User: The target is a bacterial AbfB domain-containing protein: MHLIYWQTKHYNYQLVLNKDDGTDQFKQDATFYRVQGLADSSKVSYHSYNFPTYYIRHFNYKLRIDPIATTTDKQDATFIEH
The starting antibody Fv is: VH: QVQLQESGPGLVKPSETLSLTCTVSGGSISNPEDLWGWIRQPPGKGLEWIGSISVADITFYNPSLKSRVTISVDTSKNQFSLKMNSMTAADTAVYYCARSGPLKSSSSGRYIYGLFNYWGQGTLVTVSS VL: QSALTQPPSVSGAPGQRVAISCTGSSANIGAGNYVHWYQQLPRTAPKLLIYGNSNRPSGVPDRFSGSQSGTSASLVITGLQPEDEADYFCQSYDRSLRAYVFGTGTKVTVL

The two are predicted to dock like this:
Amino acid sequence: MHLIYWQTKHYNYQLVLNKDDGTDQFKQDATFYRVQGLADSSKVSYHSYNFPTYYIRHFNYKLRIDPIATTTDKQDATFIEH
Amino acid sequence: QVQLQESGPGLVKPSETLSLTCTVSGGSISNPEDLWGWIRQPPGKGLEWIGSISVADITFYNPSLKSRVTISVDTSKNQFSLKMNSMTAADTAVYYCARSGPLKSSSSGRYIYGLFNYWGQGTLVTVSS
Amino acid sequence: QSALTQPPSVSGAPGQRVAISCTGSSANIGAGNYVHWYQQLPRTAPKLLIYGNSNRPSGVPDRFSGSQSGTSASLVITGLQPEDEADYFCQSYDRSLRAYVFGTGTKVTVL
Repeated sequence: MHLIYWQTKHYNYQLVLNKDDGTDQFKQDATFYRVQGLADSSKVSYHSYNFPTYYIRHFNYKLRIDPIATTTDKQDATFIEH
Repeated sequence: QVQLQESGPGLVKPSETLSLTCTVSGGSISNPEDLWGWIRQPPGKGLEWIGSISVADITFYNPSLKSRVTISVDTSKNQFSLKMNSMTAADTAVYYCARSGPLKSSSSGRYIYGLFNYWGQGTLVTVSS
Repeated sequence: QSALTQPPSVSGAPGQRVAISCTGSSANIGAGNYVHWYQQLPRTAPKLLIYGNSNRPSGVPDRFSGSQSGTSASLVITGLQPEDEADYFCQSYDRSLRAYVFGTGTKVTVL
């Protein structure tokens, strides 16, 4: 089980693993809502707690967090839940 | 100098559907970070967030209203719209459209989200037979 | 129903200090969610006054200040002016309601 964190201080908005520093800011940066998949309602997508237009998505074999503008963005942000 | 202007009927009969449009000028509905929202205020009372939409048609609704609310966006007209079904007298209010975009904190340098930094002038909607 | 509670009214003479409380809960302010404040002059739309607990937008005088502690927030007006007579609303996010929530509102009267 991997813990996924989002660092809002980085203009790259990459998902990284960071040590929990116990702050409310860190907890919010690490919190995501699971919603219906943006490209397929039978699947799932995840948006940021504190930046709700930003979604976890695939990019170049990595995970990052980006706002959603295009159909490709929606597809890249849609995941199969196992 | 983004400006927002609500338009639509000021009178709605009970059980009918409210339809409002917000026209944006001095800027565009184009940044996927932004949310475009509807907020209402019953006469002499407080404010209630109804819902918001992104340029990509991603909607966020107040769960207390979600079953009867639809928000849509038309980027070619630079507009977004509210439909609210099954109107009752309790829905009589001034309806505002608003823009929600991130603002930078001068002290921390972080972007702060979940605020409404531009508002339309509001339009009164009365629900009466 | 009201996730954020404010006193219905406060008053002060010109030049005095008034404070407006915004009392929330562990689901909103107490979760570390930011508090924003709006000024609503009579028969006008709300205007953003303070954001992110304590930041002033450009054009807002420094006699307006905001703070947050625990589950509550405060807006302070020093050097009260006649033009400050308005309604003031706090606003935050409530994670239990899954909604943006506004305070009950406070009317400031300048004596």
Where does it sit?

Model: It covers the target's Tyr49–Tyr55 stretch, flanked by Gln25, Gln28, Asp29, Tyr33 and Pro67–Ala69. Antibody residues are marked VH or VL and numbered sequentially along each chain; all others are the target's. Every structure and every effect of a swap here is inferred by computation, not measured.

User: What about VH Pro32Phe, VH Tyr113Ile and VL Arg98Met?

Model: VH Pro32 rests on target Pro67 and Ala69, VH Tyr113 on Phe51, and VL Arg98 on Tyr33. The variant is predicted to bind much more weakly. No reliable pose emerges, so contacts cannot explain why.

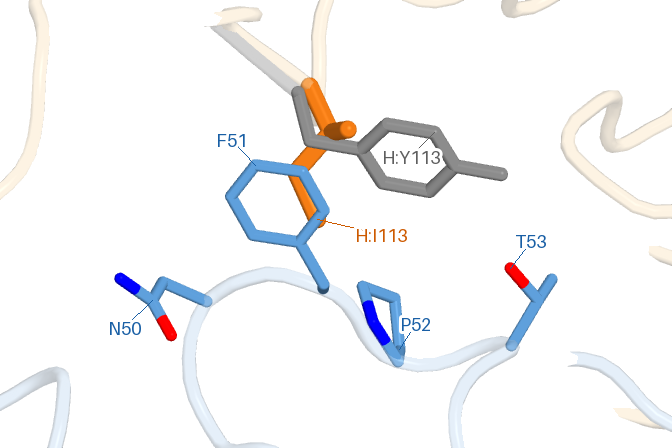
VH Tyr113Ile overlaid on the starting pose near target Phe51 and Pro52, with the old side chain gray, the new orange and target residues blue. Dashes in these pictures mark polar contacts in a single prediction; a bond that most other predictions lack is treated as absent in the text.

User: And VH Ser105Asp, VH Tyr113Phe and VL Arg95Tyr?

Model: VH Ser105 has no lasting contact, VH Tyr113 touches target Phe51, and VL Arg95 lies against Tyr49. Tighter binding is predicted, making this the incumbent, the best design so far. VH Phe113 adds Pro52 and Tyr54, VL Tyr95 keeps Tyr49, and VH Asp105 stays free. Broader ring packing may help, though no swap is isolated.

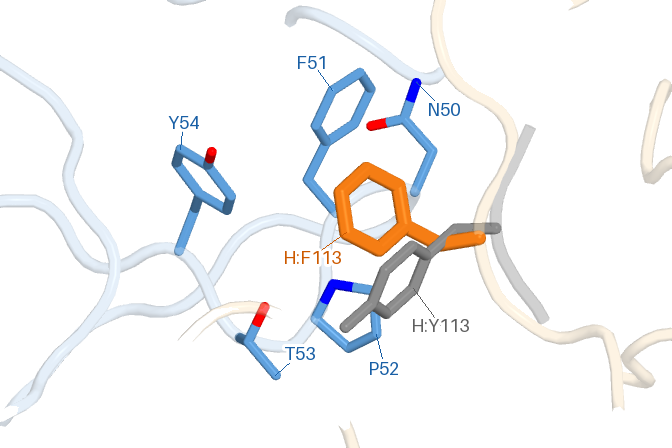
VH Tyr113Phe beside target Phe51, Pro52 and Tyr54.

User: How do VH Pro102Tyr, VH Arg110Tyr and VL Tyr93Phe fare?

Model: VH Pro102 grazes target Lys9. VH Arg110 touches Gln25 and salt-bridges Asp29, while VL Tyr93 hydrogen-bonds to Tyr33 and leans on Tyr49. Predicted binding is far weaker. Both new tyrosines hydrogen-bond to the target and reach Phe51, but the salt bridge and Tyr33 bond vanish, and VH Phe113 loses Phe51 and Tyr54. The added rings may crowd out better contacts.

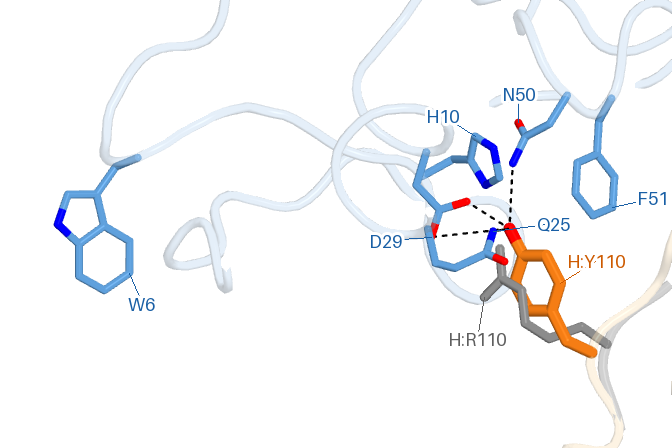
VH Arg110Tyr with target Gln25, Asp29, Asn50 and Phe51.

User: What does VH Glu33Gly do?

Model: This CDR-H1 glutamate touches target Lys9, Tyr54 and Pro67, hydrogen-bonding to Tyr54 and, through its backbone, Thr53. The swap is predicted to bind more weakly. Only the backbone bond survives, and VH Phe113 loses Pro52, suggesting the side chain supports this whole patch.

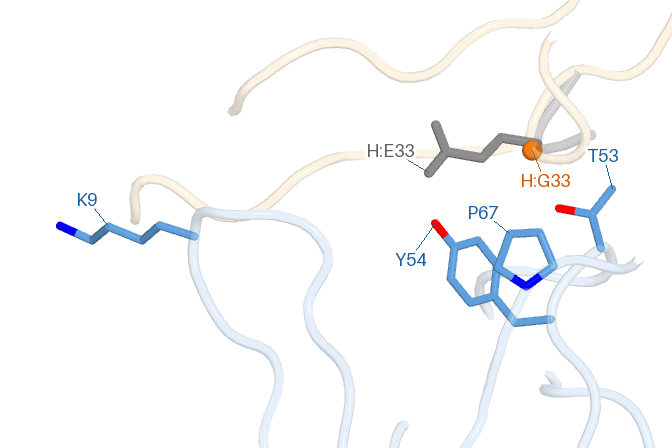
VH Glu33Gly near target Thr53, Tyr54 and Pro67.

User: And VL Tyr93Phe alone?

Model: In CDR-L3, its hydroxyl bonds to target Tyr33 and its ring meets Tyr49. The prediction is weaker binding. Phenylalanine keeps the packing, so the missing hydrogen bond is the likely cost.

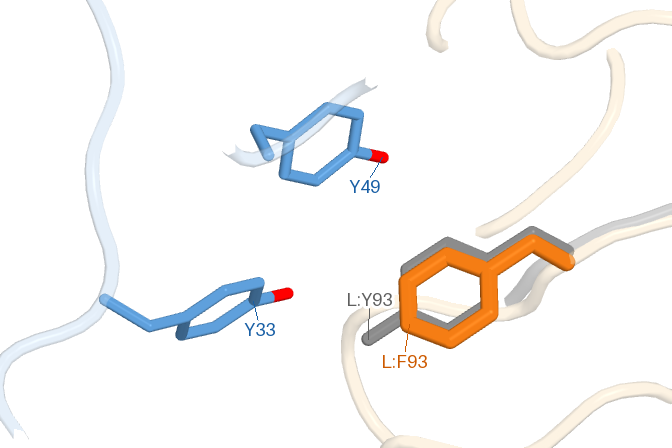
VL Tyr93Phe with target Tyr33 and Tyr49.

User: What about VH Ala56Lys?

Model: This CDR-H2 alanine nestles against target Ile68 and Ala69, its backbone bonding to Lys74. Binding is predicted to weaken sharply, with no dependable pose. A long, positive side chain may fit poorly in a snug spot beside another lysine.

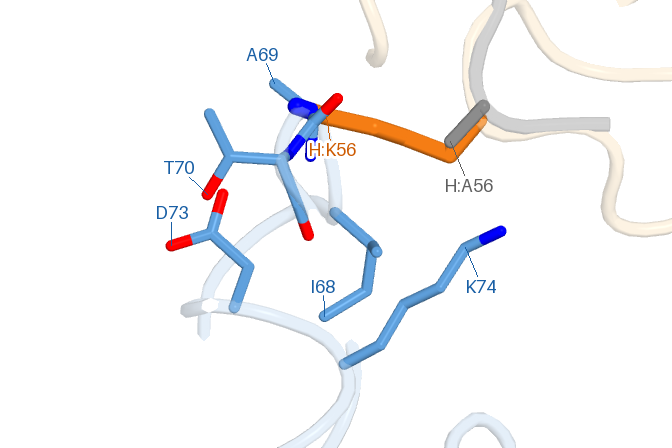
VH Ala56Lys overlaid on the incumbent's pose near target Ile68, Ala69 and Lys74.

User: And VH Tyr111Leu?

Model: The tyrosine, in CDR-H3, lies against target Lys9. This step is predicted to bind more tightly and becomes the incumbent. Leucine contacts Phe51 instead, so a smaller side chain may settle better against that ring.

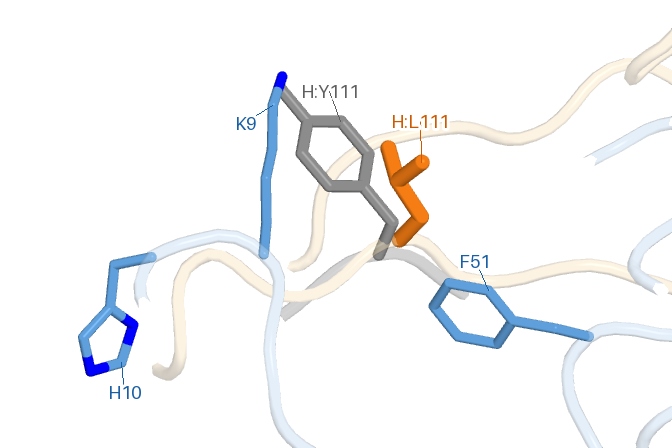
VH Tyr111Leu with target Lys9, His10 and Phe51.

User: What happens with VH Phe60Asp, VH Leu111Gln and VH Gly114Arg?

Model: VH Phe60 touches target His47 and Pro52, VH Leu111 touches Phe51, and VH Gly114 has no stable partner. Predicted binding tightens, and all three carry forward. VH Asp60 loses contact, but VH Gln111 keeps Phe51 and hydrogen-bonds to Tyr13. VH Arg114 bonds to the Tyr49 backbone and covers Pro52. These gains plausibly outweigh the lost ring, though the credit cannot be divided.

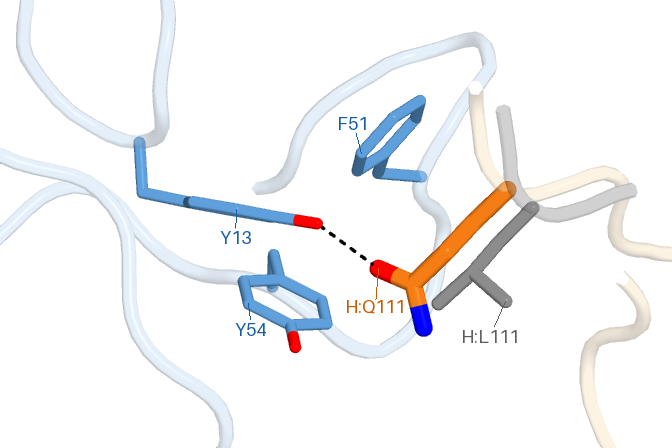
VH Leu111Gln with target Tyr13, Phe51 and Tyr54.

User: How about VH Glu33Tyr, VH Arg110Lys and VL Tyr34Leu?

Model: VH Glu33 bonds to target Thr53 and Tyr54, VH Arg110 pairs with Asp29, and VL Tyr34 brushes Gln25. The design is predicted to bind far more weakly. VH Tyr33 packs on Tyr54 and Pro67 without the Tyr54 bond, VH Lys110 only skims Gln25, and VL Leu34 loses touch. Keeping the positive charge does not keep the salt bridge, perhaps because lysine is shorter.

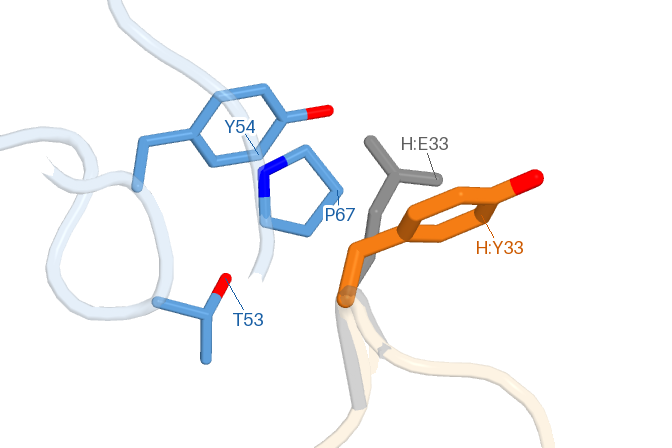
VH Glu33Tyr near target Thr53, Tyr54 and Pro67.

User: What of VL Tyr93Gln?

Model: The tyrosine still bridges target Tyr33 and Tyr49. Much weaker binding is predicted, and the pose is uncertain. Glutamine can hydrogen-bond but lacks the ring and reach; alongside the phenylalanine result, this suggests ring and hydroxyl both matter.

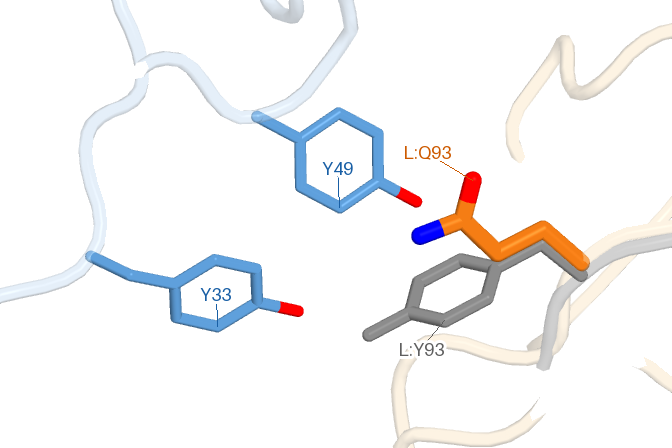
VL Tyr93Gln overlaid on the incumbent's pose with target Tyr33 and Tyr49.

User: And VH Asp34Lys, VH Phe113Met and VL Arg98Ile?

Model: VH Asp34 grazes target Thr53, VH Phe113 spans Phe51, Pro52 and Tyr54, and VL Arg98 rests on Tyr33. Predicted binding falls steeply. Methionine keeps those partners, but the other new residues make no lasting contact, and VH Glu33 loses its Thr53 bond. The neighboring charge reversal may disturb CDR-H1.

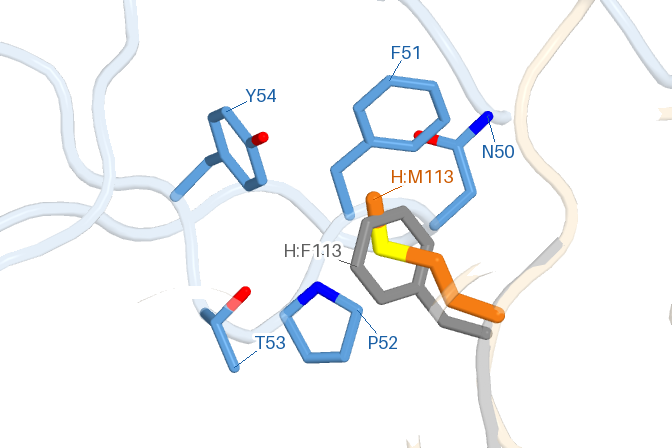
VH Phe113Met beside target Phe51, Pro52 and Tyr54.

User: What about VH Pro32Met, VH Glu33Trp and VL Arg98Leu?

Model: VH Pro32 lines target Pro67–Ala69, VH Glu33 bonds to Thr53 and Tyr54, and VL Arg98 meets Tyr33. Together the swaps are predicted to bind much more weakly. Methionine misses Ile68, tryptophan packs without the Tyr54 bond, and leucine retains Tyr33. Hydrophobic bulk seems a poor substitute for the original CDR-H1 fit.

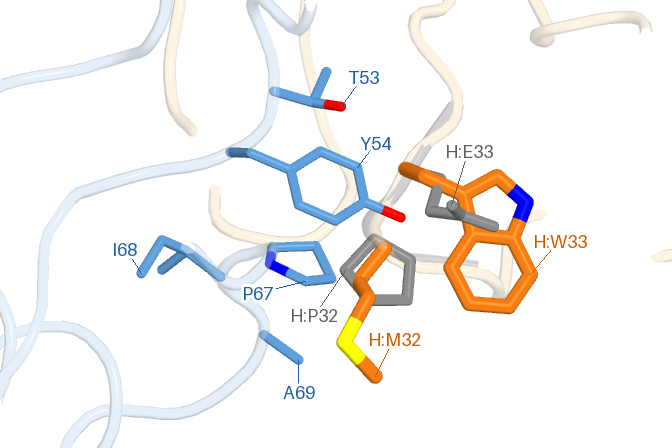
VH Pro32Met and VH Glu33Trp near target Tyr54 and Pro67–Ala69.

User: And VH Pro32Ala, VH Arg114Asn and VL Gly32Tyr?

Model: VH Pro32 contacts target Pro67–Ala69, VH Arg114 holds Tyr49 and Pro52, and the VL Gly32 backbone bonds to Gln28. Weaker binding is predicted. Alanine keeps its partners and tyrosine adds packing on Asp24, Gln25 and Gln28, but asparagine hardly reaches Tyr49 or Pro52. Losing arginine's reach, or proline's rigidity, could be responsible.

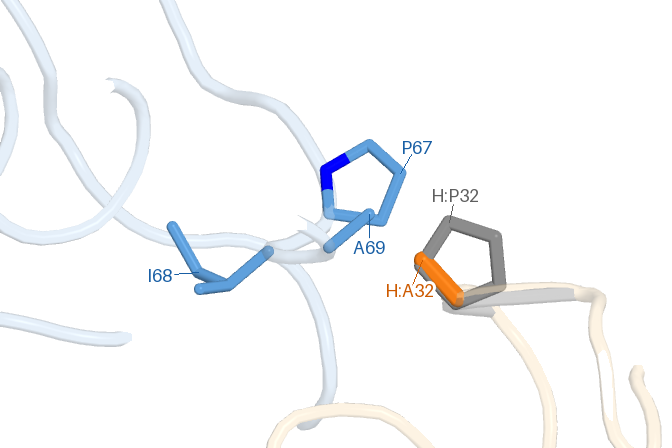
VH Pro32Ala with target Pro67, Ile68 and Ala69.

User: How do VH Ala56Ile, VL Asn33Leu and VL Tyr95Phe do?

Model: VH Ala56 meets target Ile68, Ala69 and Lys74, VL Asn33 hydrogen-bonds to Gln28 and Tyr49, and VL Tyr95 touches Tyr49. They are predicted to bind more weakly. All three still pack, and VH Gln111 gains a Tyr54 bond, but the bonds to Lys74, Gln28, Tyr49 and Tyr33 at VH 56, VL 33 and VL 93 disappear. VH Ile58 also leaves Tyr55 and Ile68, possibly displaced by its bulkier neighbor.

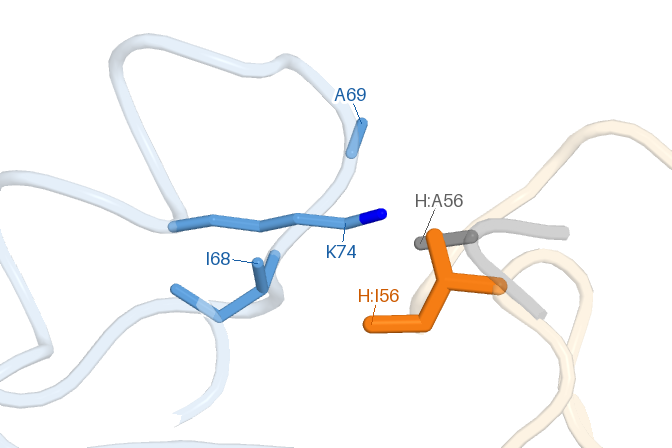
VH Ala56Ile with target Ile68, Ala69 and Lys74.

User: And VH Phe113Leu?

Model: The ring spans target Phe51, Pro52 and Tyr54. Leucine is predicted to weaken binding. It keeps the first two but misses Tyr54, so the larger, flat side chain probably fills this patch better.

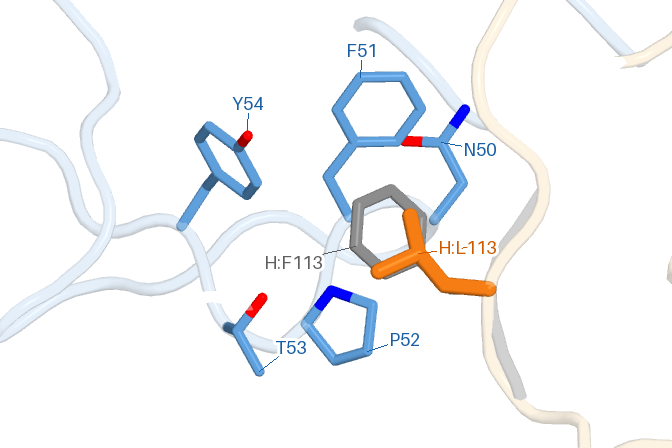
VH Phe113Leu beside target Phe51, Pro52 and Tyr54.

User: Which design is best overall?

Model: The incumbent is predicted to bind far more tightly than the start, with a confidently modelled interface. It carries VH Phe60Asp, Ser105Asp, Tyr111Gln, Tyr113Phe and Gly114Arg, plus VL Arg95Tyr.
Its sequence is: VH: QVQLQESGPGLVKPSETLSLTCTVSGGSISNPEDLWGWIRQPPGKGLEWIGSISVADITDYNPSLKSRVTISVDTSKNQFSLKMNSMTAADTAVYYCARSGPLKDSSSGRQIFRLFNYWGQGTLVTVSS VL: QSALTQPPSVSGAPGQRVAISCTGSSANIGAGNYVHWYQQLPRTAPKLLIYGNSNRPSGVPDRFSGSQSGTSASLVITGLQPEDEADYFCQSYDYSLRAYVFGTGTKVTVL

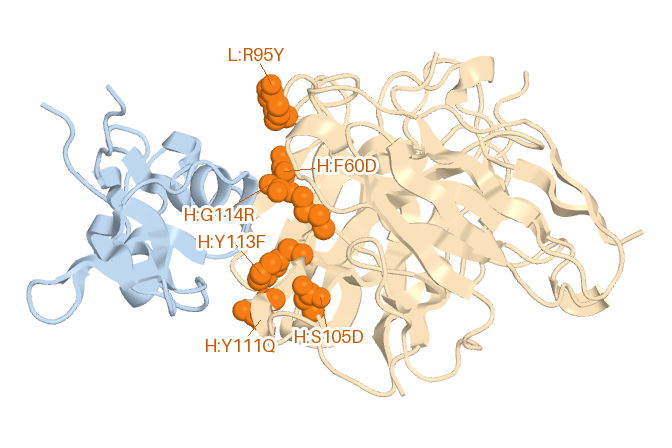
The final complex, with the target pale blue, the antibody pale orange and changed side chains as orange spheres.

User: What does this target want?

Model: The predictions favor aromatic packing secured by specific polar contacts. Single swaps support phenylalanine at VH 113 over target Phe51, Pro52 and Tyr54, glutamate at VH 33 bonding to Tyr54, and tyrosine at VL 93 bridging Tyr33 and Tyr49. They also favor small alanine over lysine at VH 56, and leucine over tyrosine at VH 111.

Grouped swaps suggest, less firmly, glutamine at VH 111 for target Tyr13, arginine at VH 110 for Asp29 and at VH 114 for the Tyr49 backbone, and keeping VH Pro32 and VL Asn33. Avoid enlarging VH 32 or VH 56, and avoid trading established hydrogen bonds or the salt bridge for extra packing.